Substitutions in a nanobody designed against a barrier-to-autointegration factor-like protein

The target is the barrier-to-autointegration factor-like protein from the nasuta subgroup: MNRDYPSTSQKQRDFMEPMGDKLVTRLPGIGETLGDRMTNAGYQKASQVLGQYLAVDQNRQEFGHFMKDTCNANTKQSSDCYNGLKEWTREFL

The starting nanobody, numbered sequentially along its chain, is: EVQLVESGGGLVQAGGSLRLSCVASGIASLSPMMAWYRQPPGNERDWVATIVKEYLFYADSVKGRFTVSRDNAKNTLYLQMNSLEPEDTATYYCWDYGRKIWGQGTLVTVSS

Folding the sequences together gives this model.
Amino acid sequence: MNRDYPSTSQKQRDFMEPMGDKLVTRLPGIGETLGDRMTNAGYQKASQVLGQYLAVDQNRQEFGHFMKDTCNANTKQSSDCYNGLKEWTREFL
Amino acid sequence: EVQLVESGGGLVQAGGSLRLSCVASGIASLSPMMAWYRQPPGNERDWVATIVKEYLFYADSVKGRFTVSRDNAKNTLYLQMNSLEPEDTATYYCWDYGRKIWGQGTLVTVSS
């Protein structure tokens, strides 16, 4: 039961700190179900998804394809994750 | 068929150093995004480090002690491990994100 999952806006605000060892489920748009799929695909930590975002040169469409192919994210989930990483990189990179 | 082969593992005293290598076989190059994982005895495989372009990411437990790097001319991924601790004992695997393949692993044992 996911009663403790924060909203996307709350999750984005909570994400705006150094990434450290945060699990992928700390990313905006990635909950328990998508997080399990990400982990099985070799993306255990949020920084590994950030790595993929950087690998596609921050291209929104390519990142969206990655999210769909890897964890079957819908458009909202992919957009939330992309925007979270974009704001994070502006602040911390 | 592309295979990843890790090497450089062995027995080392706490405080010591080891350098691991991961080489892709055949004519294939390593993907731009590569990682190291480790699996401690009886435990799940844990992420250690990722290299993508000029960016390097590390698990907090190894930050400052381990360095990931690559040599594209040799088609080789490296993990330099310094100040080794007994909790670093594990089988170390390289992971190729583009090809979605694991290496066979190399065992590192750190004795106190």
């Amino acid at each position: 039961m996911n009663r403790d999952y924060p909203s996307t806006s709350q999750k984005q605000r909570d994400f705006m700190e150094p990434m450290g060892d945060k699990l992928v489920t700390r990313l905006p748009g990635i909950g328990e179900t998508l997080g399990d799929r990400m982990t099985n695909a070799g993306y255990q930590k949020a920084s590994q998804v950030l790595g993929q975002y950087l690998a596609v040169d921050q291209n929104r469409q390519e990142f969206g394809h990655f999210m769909k192919d890897t964890c079957n994210a819908n458009t909202k989930q992919s957009s939330d994750c992309y925007n979270g990483l974009k704001e994070w990189t502006r602040e911390f990179l | 068929e592309v295979q990843l082969v890790e090497s450089g593992g062995g027995l080392v005293q706490a405080g010591g150093s080891l350098r691991l290598s991961c080489v892709a076989s055949g004519i294939a190059s390593l993907s731009p995004m590569m990682a190291w994982y480790r699996q401690p005895p009886g435990n799940e495989r844990d992420w250690v480090a990722t290299i993508v372009k000029e960016y390097l990411f590390y698990a907090d437990s190894v930050k400052g002690r381990f360095t990931v790097s690559r040599d594209n001319a040799k088609n080789t991924l490296y993990l330099q491990m310094n100040s080794l601790e007994p909790e670093d004992t594990a089988t170390y695997y390289c992971w190729d994100y583009g090809r979605k393949i694991w290496g066979q692993g190399t065992l590192v044992t750190v004795s106190s």

All structures and effects are computed from predicted complexes, and none is measured.

The first variant modeled is Y58Q, and it appears to leave binding essentially unaffected. Binder position 58, in CDR2, only grazes target D21 as either tyrosine or glutamine, suggesting that the ring contributes little. The starting design remains the parent sequence.

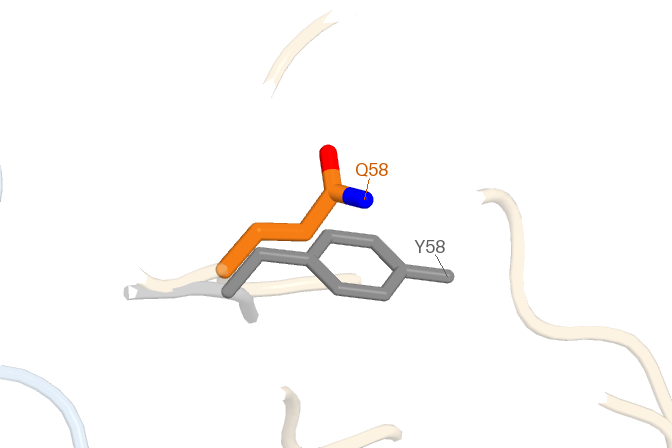
Binder substitution Y58Q, with the old side chain in gray and the new in orange; target residues, blue in close-ups, are too distant to be drawn here. The close-ups each come from a single predicted structure, whose polar contacts are dashed; the text follows the consensus of the predictions, so the two can differ.

With Y97I, the binder's predicted hold on the target is far looser. In CDR3, Y97 lies against target Y43 and hydrogen-bonds to target Q48, whereas the isoleucine variant cannot be placed reliably. A branched aliphatic side chain probably cannot replace the flat ring.

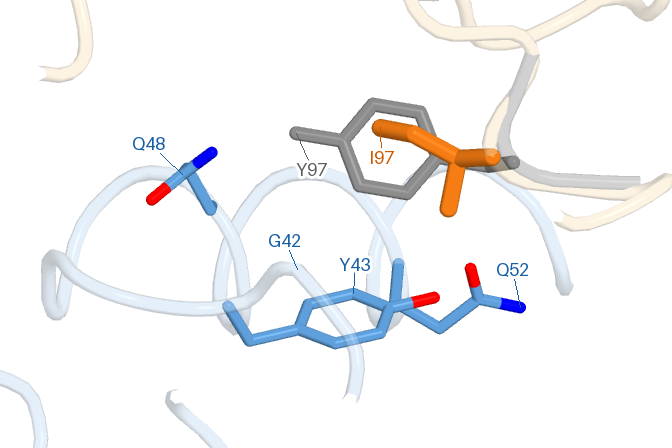
Y97I overlaid on the parent pose, with target G42, Y43, Q48 and Q52.

For P32T/Y58Q, predicted target engagement improves relative to the parent sequence. Binder position 32, in CDR1, makes no stable contact before or after, and position 58 still only brushes target D21, but binder V52 gains packing against target L54. Since Y58Q alone is neutral, P32T may act indirectly, either by itself or together with Y58Q. Both substitutions are carried forward.

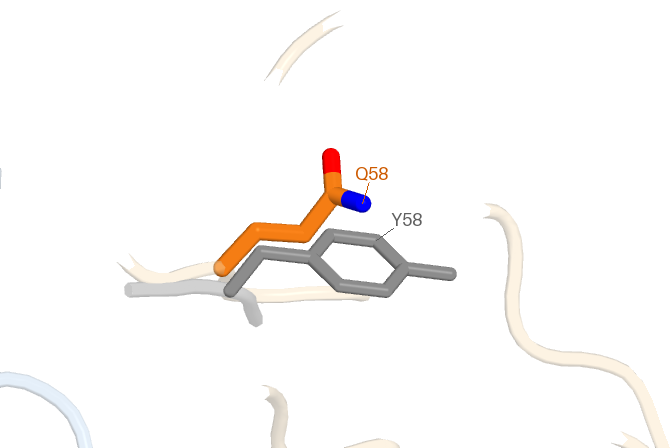
Y58Q in the P32T/Y58Q variant, with no target residue near enough to draw.

The interface computed for T50S is worse than that of the parent sequence. Threonine and serine at this CDR2 position both make only marginal contact with target Q48, so the contacts do not explain the decline.

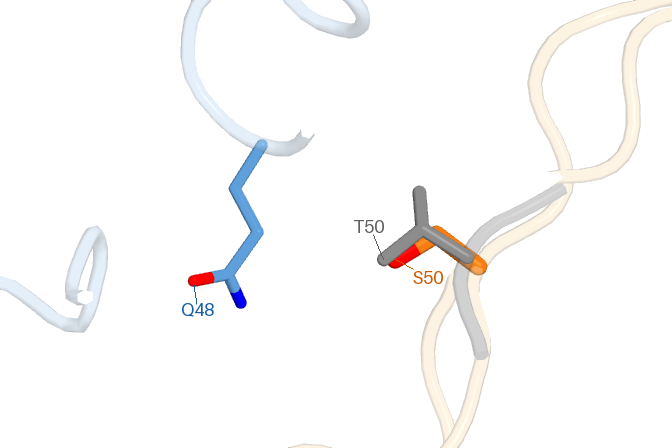
T50S beside target Q48.

Against the target, the V52P form is predicted to perform far worse than the parent sequence. In CDR2, V52 rests on G51, L54 and A55 of a target helix, and with proline no dependable binding position emerges. Proline may distort the loop or fit this small nonpolar patch poorly.

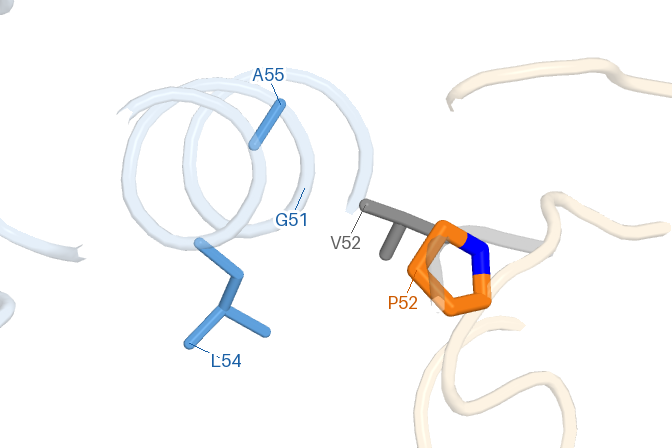
V52P overlaid on the parent pose, with target G51, L54 and A55.

In the presence of F57N, modeled binding appears greatly diminished. The CDR2 residue F57 covers target S47, L50 and L54, while the placement of the asparagine variant is uncertain. A small polar amide is probably a poor partner for the two leucines.

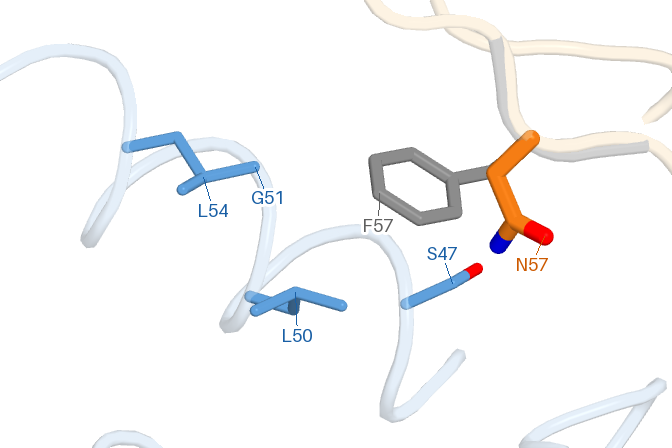
F57N overlaid on the parent pose, with target S47, L50, G51 and L54.

The substitution modeled next is G98D, and it appears to enhance binding. Neither residue at this CDR3 position keeps steady contact with the target, although binder D60 gains packing against target G20. The benefit seems indirect, perhaps because aspartate restricts a loop that glycine leaves flexible. G98D joins the parent sequence.

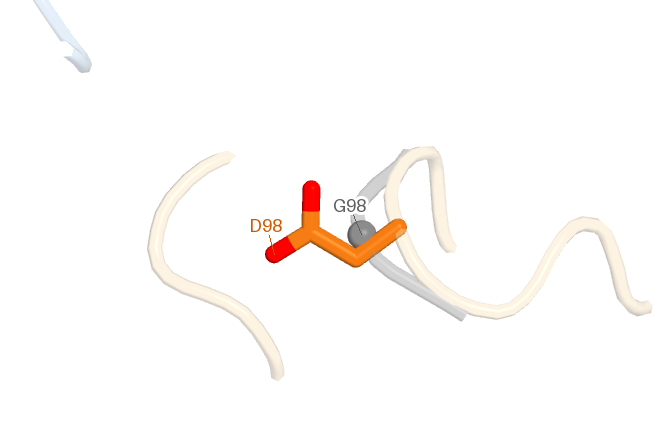
G98D, with no target residue near enough to draw.

With V52M, the binder's hold is expected to be much looser. Valine's fit against target G51, L54 and A55 gives way to a poorly defined complex. Methionine is also hydrophobic, so its greater length and flexibility are plausible causes.

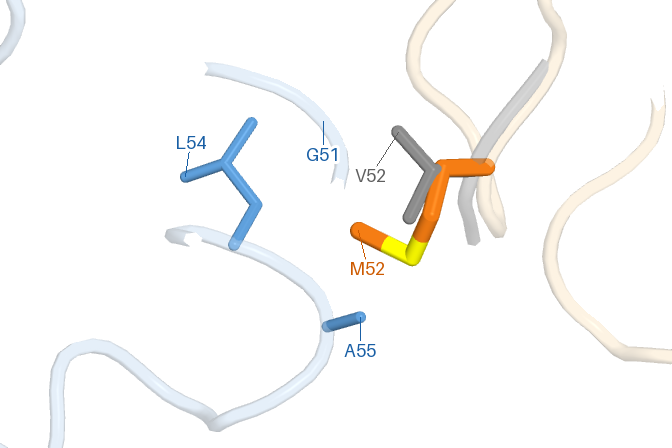
V52M beside target G51, L54 and A55.

For A59N, computed target engagement is sharply reduced. This CDR2 position only skims target D21 in either form, but binder K53 loses its packing against target A55, and binder D60 against target G20. The larger side chain may disturb the surrounding binder segment, though its own contacts offer no explanation.

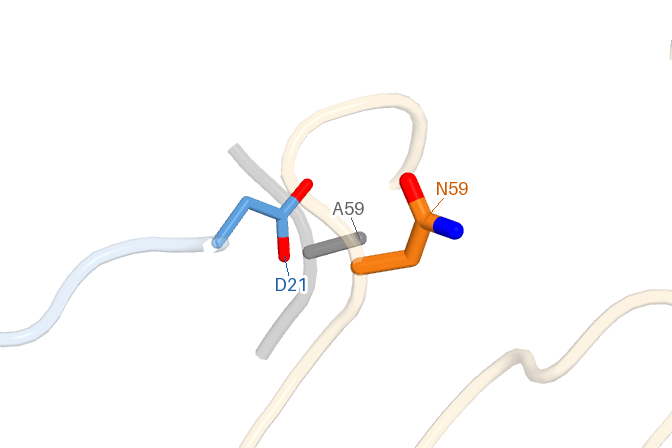
A59N beside target D21.

The interface predicted for F57A is far worse than that of the parent sequence. The ring's contacts with target S47, L50 and L54 disappear and the binder shifts, bringing A57 against target M16 and moving binder Y55 from target L93 to F15. Binder K53 and D60 also lose packing against target A55 and G20, respectively. The phenylalanine therefore seems to help fix the binder's position.

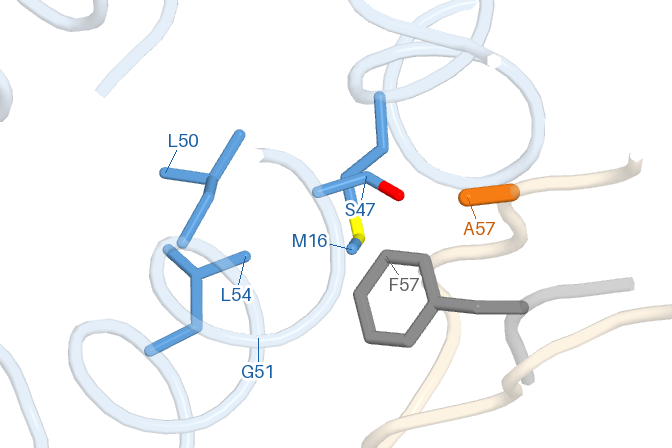
F57A with target M16, S47, L50, G51 and L54.

The V52I form is predicted to perform much worse than the parent sequence. Isoleucine adds just one methylene group to the valine that meets target G51, L54 and A55, yet the binder no longer docks convincingly. Together with the proline and methionine results, this suggests a close steric fit.

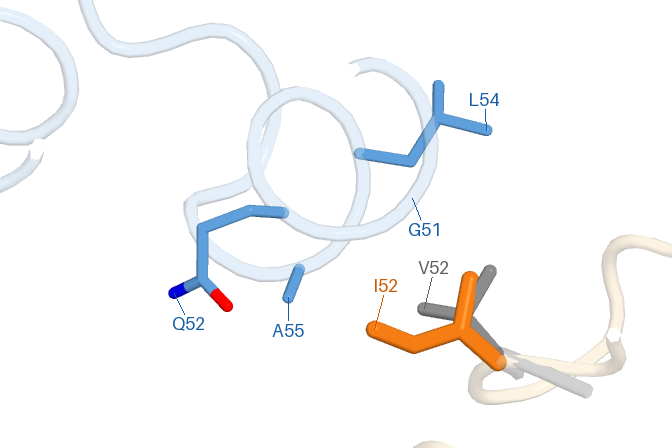
V52I beside target G51, Q52, L54 and A55.

In the presence of M33L/F57L, computed binding appears strongly diminished. In CDR1, L33 keeps methionine's contacts with target G51 and Q52 but loses Q48, while binder L57 retains target L50 and loses S47 and L54. Binder V52 also leaves target G51, and binder K53 loses its hydrogen bond to the target L54 backbone. Both leucines seem to cover less surface, but their effects cannot be separated.

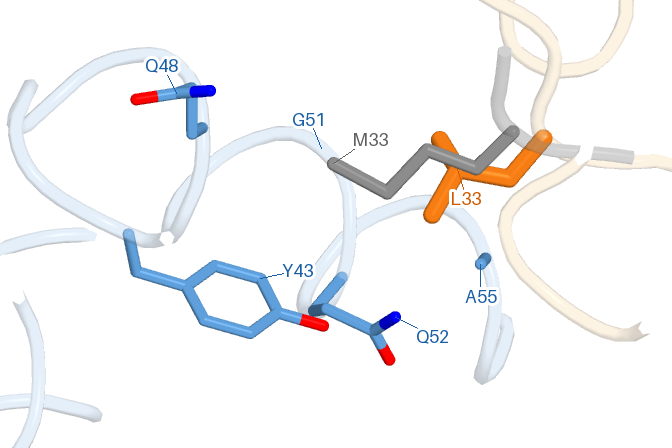
M33L in the M33L/F57L variant, with target Y43, Q48, G51, Q52 and A55.

Y97H, when modeled, appears to impair binding severely. Tyrosine's contacts with target Y43 and Q48 are replaced by an uncertain arrangement of the two proteins. Histidine is aromatic and can form hydrogen bonds, but its ring may be too small or too polar here.

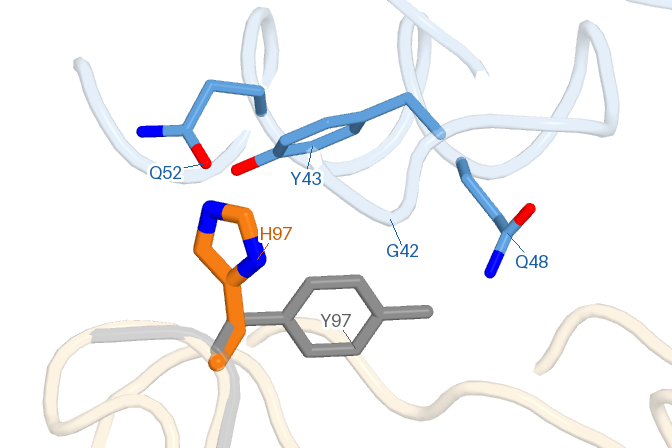
Y97H overlaid on the parent pose, with target G42, Y43, Q48 and Q52.

With K53I, the predicted hold on the target is far looser. In CDR2, K53 forms a salt bridge with target D57, hydrogen-bonds to the target L54 backbone and lies against target A55. Isoleucine merely grazes L54, and binder D60 loses its contact with target G20. This site probably calls for lysine's reach and positive charge.

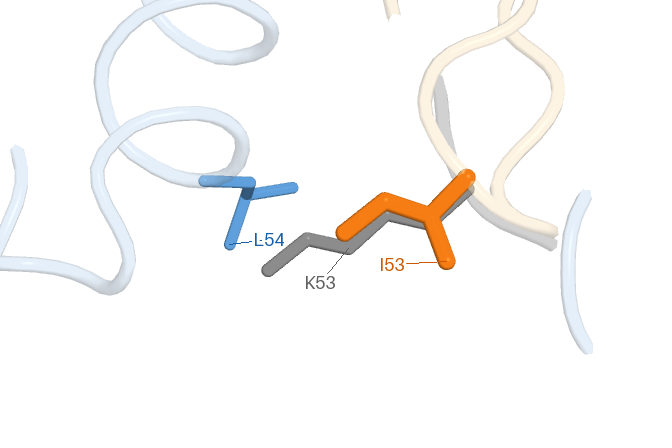
K53I beside target L54, with the parent binder overlaid on the variant's pose.

For Y97F, modeled target engagement improves relative to the parent sequence. Phenylalanine stays against target Y43 and trades the hydrogen bond to target Q48 for packing, although binder W47 and D60 lose contact with target Q48 and G20, respectively. Given the isoleucine and histidine results, the six-membered ring seems to matter and the hydroxyl seems dispensable. Y97F is carried forward.

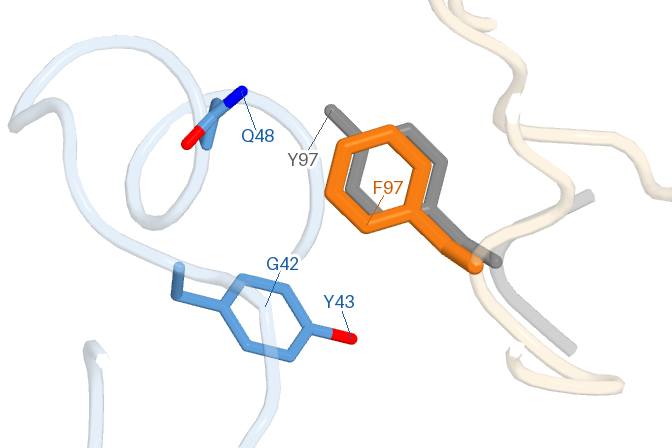
Y97F beside target G42, Y43 and Q48.

The interface computed for W95R/K100V is far worse than that of the parent sequence. In CDR3, W95 lightly touches target A41 and G42, and K100 hydrogen-bonds to the backbone of A41. Neither replacement maintains a contact, the binder shifts, and its F97 comes away from target Q48. Either the lost hydrogen bond or a loop reshaped without tryptophan could be responsible.

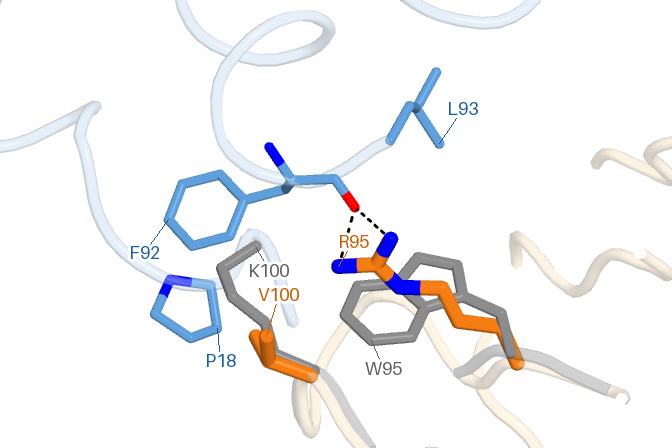
W95R/K100V with target P18, F92 and L93, the parent binder overlaid on the variant's pose.

Against the target, the Y55M/F97M form is expected to perform far worse than the parent sequence. Binder Y55, in CDR2, lies against target L54 and L93, and binder F97 against target Y43 and Q48. With both replaced, no trustworthy placement is found. Flexible methionines may be poor stand-ins for flat rings, but neither substitution is tested alone.

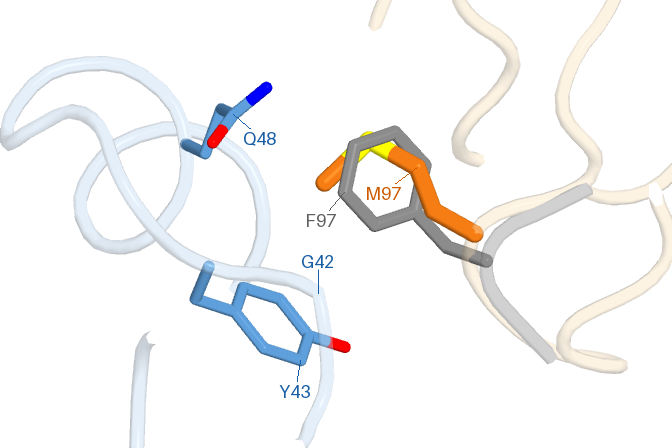
F97M in the Y55M/F97M variant, overlaid on the parent pose, with target G42, Y43 and Q48.

The best design carries P32T/Y58Q/Y97F/G98D, has a confidently modeled interface and is predicted to bind far better than the starting nanobody: EVQLVESGGGLVQAGGSLRLSCVASGIASLSTMMAWYRQPPGNERDWVATIVKEYLFQADSVKGRFTVSRDNAKNTLYLQMNSLEPEDTATYYCWDFDRKIWGQGTLVTVSS

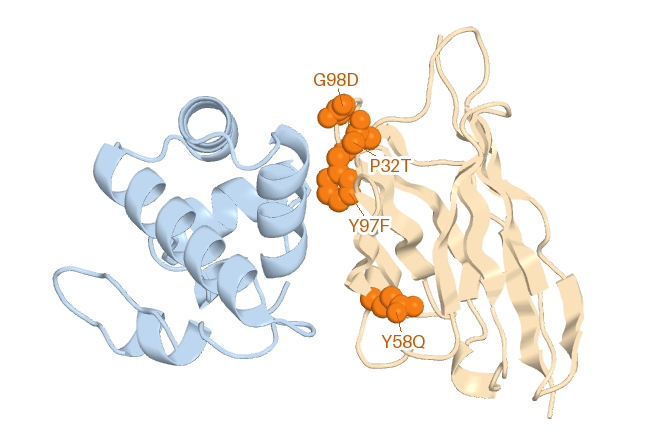
The whole final complex, with the target in pale blue, the binder in pale orange and the side chains that differ from the start as orange spheres.

The predictions favor a binder whose CDR2 fits closely over the target helix spanning S47 to A55. On the binder, this means a compact valine at 52, a phenylalanine at 57 to cover target L50 and L54, and a lysine at 53 to pair with target D57. In CDR3, they favor a six-membered aromatic ring at 97 against target Y43 and Q48, with phenylalanine ahead of tyrosine. Binder M33, Y55 and K100 also contact the target and seem worth keeping, although each is changed only alongside another residue. Framework residues Y37, W47 and D60 complete the interface but are untested. Away from direct contact, G98D and the P32T/Y58Q pair are favored.

The predictions disfavor proline or larger aliphatic residues at binder position 52, small or polar residues at 57, isoleucine in place of the charge at 53, and isoleucine or histidine at 97. They also disfavor T50S and A59N, so a position with little target contact is not necessarily free to vary.